Student: A tryptophan set in a loop stands out at this site on the target, a bacterial DUF6957 family protein. The binder is an antibody Fv.

Target: MSTPTEALNGLDLCVQEAADLVEREYGPGQRWCLVKHWTMLTVAGVGQPLLYAETVIHDSAGRFAQGEWVRTSPAVEPPANGLFRTRNTLYILNGPGAAASTTPQVVLSLH

Starting design: VH: EVQLVESGGGLVQPGGSLRLSCAASGFTFGDFFMHWVRQAPGKGLEWVARIDPKRGTTRYADSVKGRFTISADTSKNTAYLQMNSLRAEDTAVYYCARADFRLASSALPLDYWGQGTLVTVSS VL: DIQMTQSPSSLSASVGDRVTITCRASQDIGGDGGEALAWYQQKPGKAPKLLIYWGSTLQSGVPSRFSGSGSGTDFTLTISSLQPEDFATYYCQQIDVFPYTFGQGTKVEIK

How are swaps judged?

Tutor: Every structure and outcome is a computed prediction, with no lab measurement behind it. Numbering is sequential along each chain. Binder residues carry VH or VL, while unlabelled ones, like that tryptophan, Trp69, are the target's.

Student: If built, would VH p.Arg102Ser with VL p.Asp32Gln beat the starting design?

Tutor: Probably not; it is predicted to fall short. VL Asp32 hydrogen-bonds to Thr86, whereas the longer, neutral glutamine reaches Gln30 and the Gly29 backbone instead. VL Gly30 also loses its bond to Asn88. VH position 102 only grazes the target either way, so the VL swap seems the likelier cause.

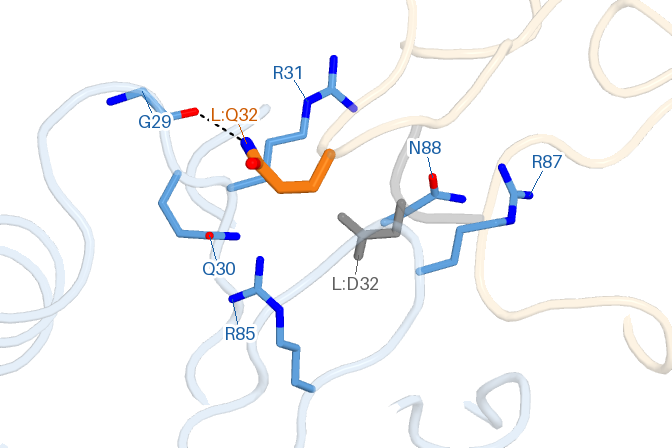
VL p.Asp32Gln near Gly29, Gln30 and Asn88, with the old binder laid onto the new pose, the old side chain gray, the new orange and target residues blue. Each close-up shows one of several predicted models, with close polar atoms joined by dashes; the discussion ignores those that don't recur across predictions.

Student: What do VH p.Arg55Pro and VL p.Asp96Glu do to the complex?

Tutor: They are predicted to weaken it greatly. VH Arg55 normally lies against Trp69 and bonds to Tyr52 and the Glu54 backbone, while VL Asp96 forms a salt bridge with Arg31. This candidate has no reliable pose, so loop distortion by proline is only a guess.

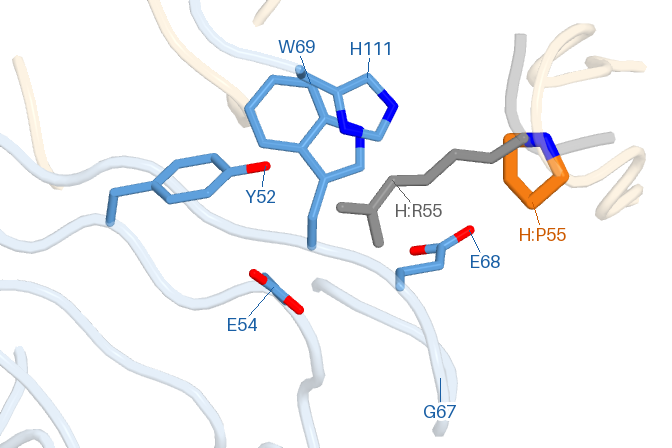
VH p.Arg55Pro near Tyr52, Glu54 and Trp69.

Student: What is expected from VH p.Arg55Val and p.Ser105Gln with VL p.Asp96Glu and p.Phe98Lys?

Tutor: Binding is expected to be severely impaired. Besides changing those same two positions, this enlarges VH Ser105, which nestles against Trp69, Val70 and Arg71, and puts a positive charge near Arg63. The binder cannot be placed with confidence, so contacts cannot settle the cause.

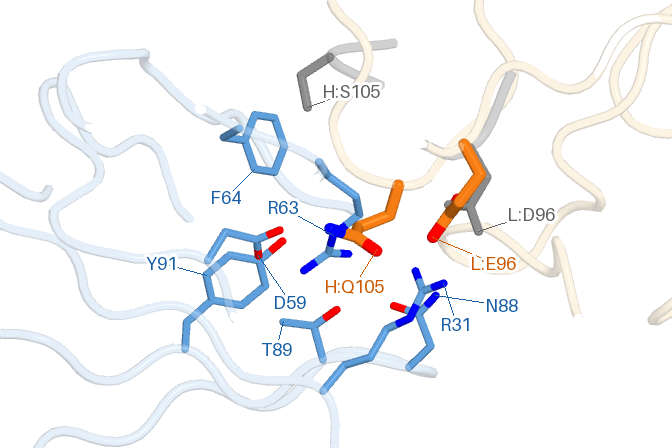
VH p.Ser105Gln and VL p.Asp96Glu, laid onto the earlier design's pose, with Arg31, Arg63 and Phe64.

Student: Is VH p.Phe101Val an upgrade?

Tutor: Yes, a predicted upgrade, and it becomes the running best. In CDR-H3, valine keeps phenylalanine's packing against Trp69 and His111 and its backbone bond to Arg71. New hydrogen bonds join VH Asp31 to His111 and VL Asp32 to Ser73. Perhaps the smaller hydrophobic side chain lets the other loops settle closer.

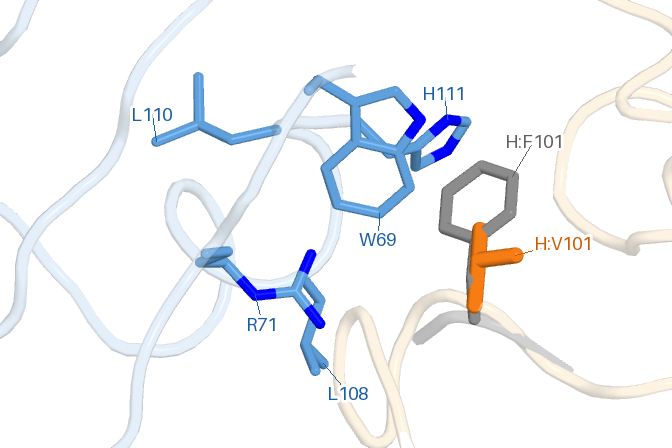
VH p.Phe101Val near Trp69, Arg71 and His111.

Student: Should I expect a boost from VH p.Phe33Trp with VL p.Gly31Arg, p.Asp32Glu and p.Phe98Ser?

Tutor: No, expect a steep decline. VH Phe33 rests on Trp69, but tryptophan there finds no lasting contact. VL Glu32 keeps the Thr86 bond and drops those to Ser73 and Asn88, and VL Ser98 gives up a faint touch on Gly62 and Arg63. New backbone bonds from VL Arg31 to Arg87 and Asn88 apparently cannot compensate.

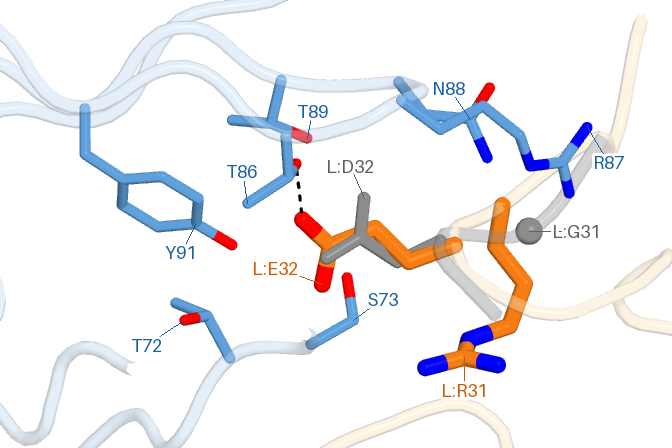
VL p.Asp32Glu and p.Gly31Arg near Ser73, Thr86, Arg87 and Asn88.

Student: Would VH p.Arg55Lys and p.Thr57Phe with VL p.Gly33Trp and p.Gly55Asn beat the running best?

Tutor: Most likely, according to the prediction, and all four carry forward. VH Phe57 trades threonine's hydrogen bond to Glu68 for packing across Gly67 and Glu68. VL Trp33 covers Ser73 and Pro74, where glycine merely brushed Arg87. VH Lys55 loses arginine's hydrogen bonds, and VL position 55 still has no stable contact. The added aromatic surface plausibly outweighs the lost bonds, though no swap is isolated here.

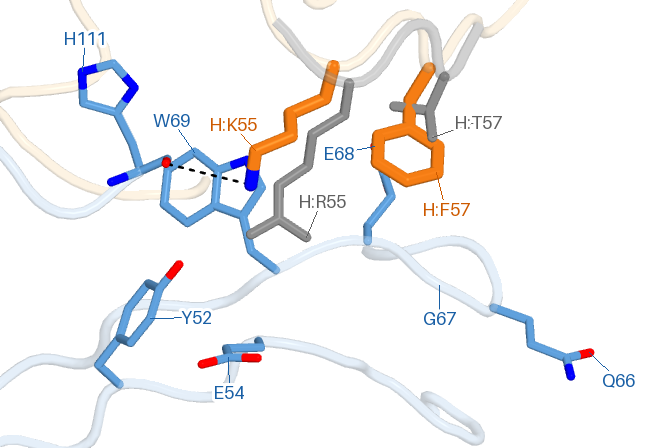
VH p.Arg55Lys and p.Thr57Phe near Tyr52, Gly67, Glu68 and Trp69.

Student: How do VH p.Asp31Val, p.Phe57Leu and p.Arg59Leu with VL p.Asp32Asn affect the complex?

Tutor: They sharply reduce its computed strength. The new VH side chains cannot make the hydrogen bonds from VH Asp31 to His111 or VH Arg59 to the Gly62 backbone, and the ring over Gly67 goes. VL position 32 also loses its charge. Without a trustworthy pose, the blame cannot be divided.

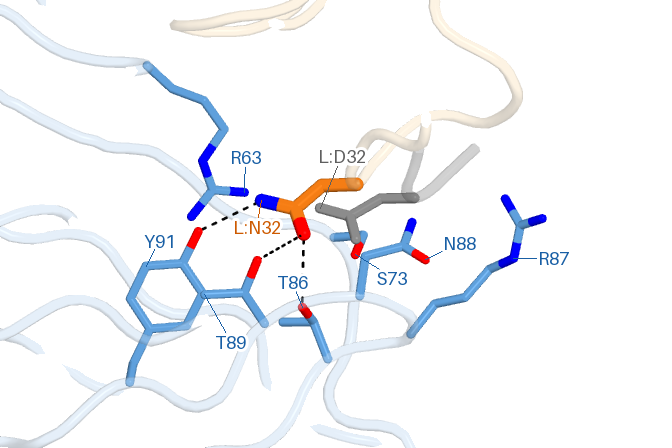
VL p.Asp32Asn near Ser73, Thr86 and Asn88.

Student: What is the outlook for VH p.Ser105Tyr with VL p.Asp32Ala?

Tutor: Predicted binding is heavily impaired. VH Tyr105 lies against Arg71 and Thr72, giving up serine's contacts with Trp69 and Val70 and its bond to the Arg71 backbone. VL Ala32 cannot keep aspartate's bonds to Thr86 and Asn88, and the salt bridge from VL Glu35 to Arg87 disappears. Either swap could be responsible.

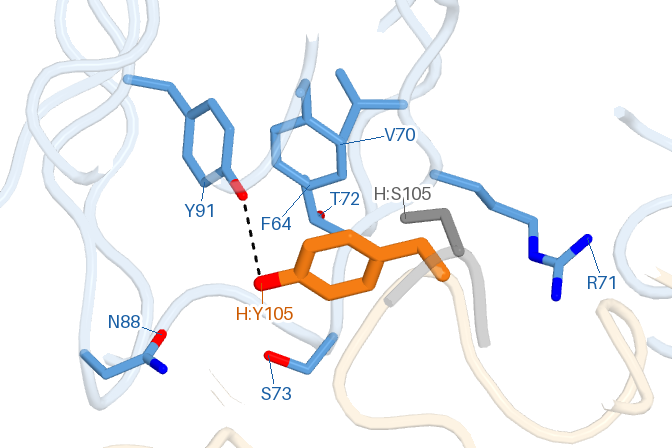
VH p.Ser105Tyr near Val70, Arg71 and Thr72.

Student: Is VH p.Arg59Glu with VL p.Asp32Asn an upgrade?

Tutor: No, it is modelled as a major downgrade. Glutamate cannot donate arginine's hydrogen bond to the Gly62 backbone and might repel Glu68, while asparagine might upset the bonds around Thr86. Both ideas are conjecture, since no dependable pose emerges.

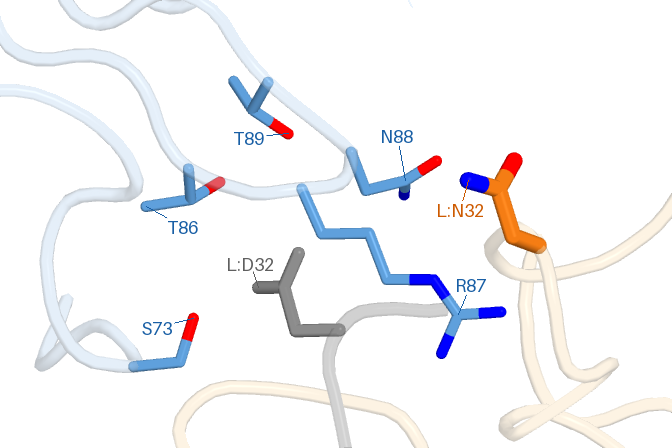
VL p.Asp32Asn, laid onto the earlier design's pose, near Ser73, Thr86 and Asn88.

Student: Should VH p.Asp31His with VL p.Gly30Tyr boost binding?

Tutor: Yes, a boost is expected, and both join the running best. VL Tyr30 lies against Arg31 and Asn88, which glycine hardly reached. VH His31 loses the bond to His111, but VH Asp52 and VH Lys55 now engage that residue. Tyrosine's broad ring suits those flat side-chain groups, though either swap may supply the gain.

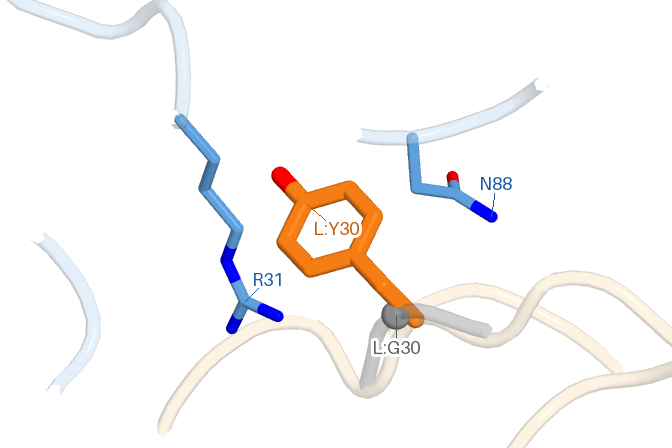
VL p.Gly30Tyr beside Arg31 and Asn88.

Student: Would a candidate with VL p.Asp96Asn and p.Phe98Met beat the running best?

Tutor: Probably not; it is predicted to fall far short. Neutral VL Asn96 loses the salt bridge to Arg31, while VL position 98 only skims the target before and after. That suggests the lost charge pair matters more.

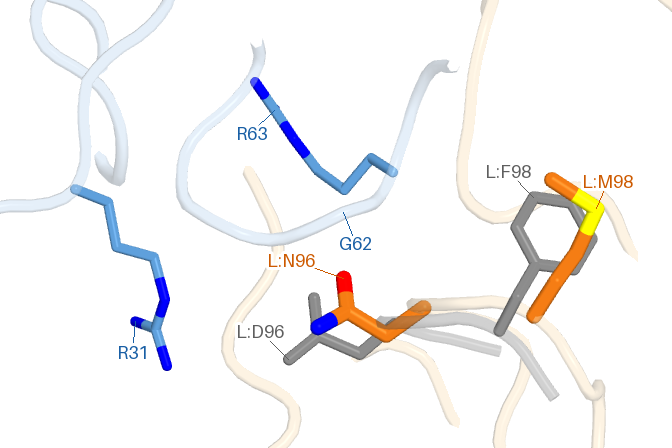
VL p.Asp96Asn and p.Phe98Met near Arg31, Gly62 and Arg63.

Student: What do VH p.Gly30Arg and p.Ser105Tyr do to the complex?

Tutor: They weaken it markedly in the prediction. VH Arg30 loses glycine's slight touch on His111. VH Tyr105 this time meets Phe64, Glu68, Trp69 and Val70, even adding hydrogen bonds, but again lacks serine's bond to Arg71. VH Asp52 and VH Lys55 also lose their bonds to His111. Tyrosine may be too bulky to preserve the surrounding fit.

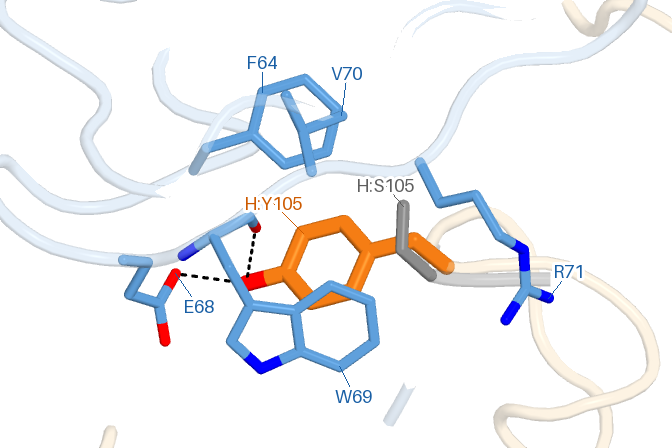
VH p.Ser105Tyr among Phe64, Glu68, Trp69 and Val70.

Student: What outcome is expected for VL p.Trp33Asp?

Tutor: Binding is expected to be impaired relative to the running best. Aspartate only grazes Ser73 and Arg87, forfeiting tryptophan's packing over Ser73 and Pro74. As a lone swap, it supports the idea that this patch suits a broad ring.

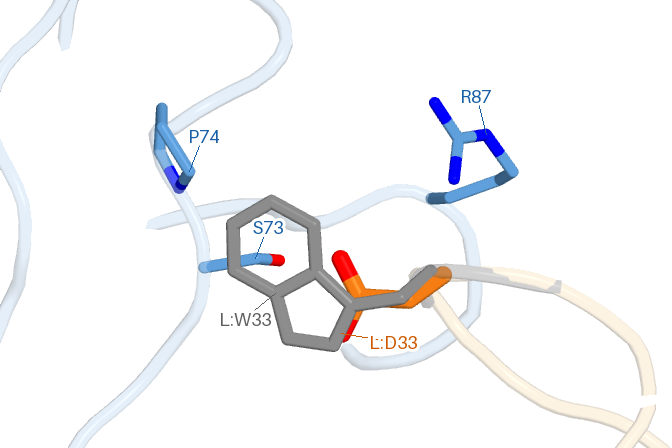
VL p.Trp33Asp near Ser73, Pro74 and Arg87.

Student: Is VH p.Asp52Lys an upgrade?

Tutor: No, it is a large predicted downgrade. VH Asp52 hydrogen-bonds to both Trp69 and His111. Lysine still contacts Trp69 and gains a salt bridge to Glu68, but both it and VH Lys55 let go of His111. The new charge pair seems a poor exchange for that network.

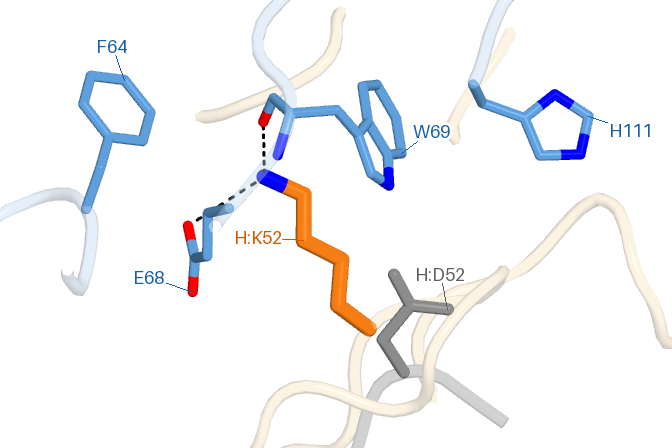
VH p.Asp52Lys near Glu68, Trp69 and His111.

Student: Which design is best overall?

Tutor: The one carrying VH p.Asp31His, p.Arg55Lys, p.Thr57Phe and p.Phe101Val with VL p.Gly30Tyr, p.Gly33Trp and p.Gly55Asn. It is predicted to bind far better than the start, with a confidently modelled interface.

Final design: VH: EVQLVESGGGLVQPGGSLRLSCAASGFTFGHFFMHWVRQAPGKGLEWVARIDPKKGFTRYADSVKGRFTISADTSKNTAYLQMNSLRAEDTAVYYCARADVRLASSALPLDYWGQGTLVTVSS VL: DIQMTQSPSSLSASVGDRVTITCRASQDIYGDWGEALAWYQQKPGKAPKLLIYWNSTLQSGVPSRFSGSGSGTDFTLTISSLQPEDFATYYCQQIDVFPYTFGQGTKVEIK

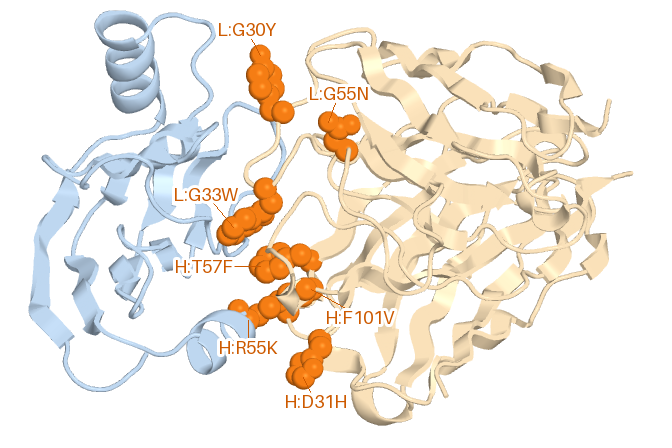
The whole final complex, with the target pale blue, the binder pale orange and side chains that differ from the start as orange spheres.

Student: What does this target want from a binder?

Tutor: Around Trp69, the predictions favor compact side chains: VH Asp52 bonding to Trp69 and His111, hydrophobic VH Val101 against both, and small VH Ser105 bonding to the Arg71 backbone. Farther out they favor aromatic rings, with VL Trp33 on Pro74 and, less certainly, VH Phe57 on Gly67 and VL Tyr30 on Arg31. The modelled polar anchors are VL Asp96 with Arg31, VL Asp32 with Ser73, Thr86 and Asn88, VH Arg59 with Gly62, and the untested VH Arg50 with Glu68.

They disfavor lysine at VH 52 and aspartate at VL 33. Judging only from combined swaps, they also disfavor enlarging VH Ser105 or replacing VH Arg59, VL Asp32 or VL Asp96, even when those aspartates become asparagine or glutamate.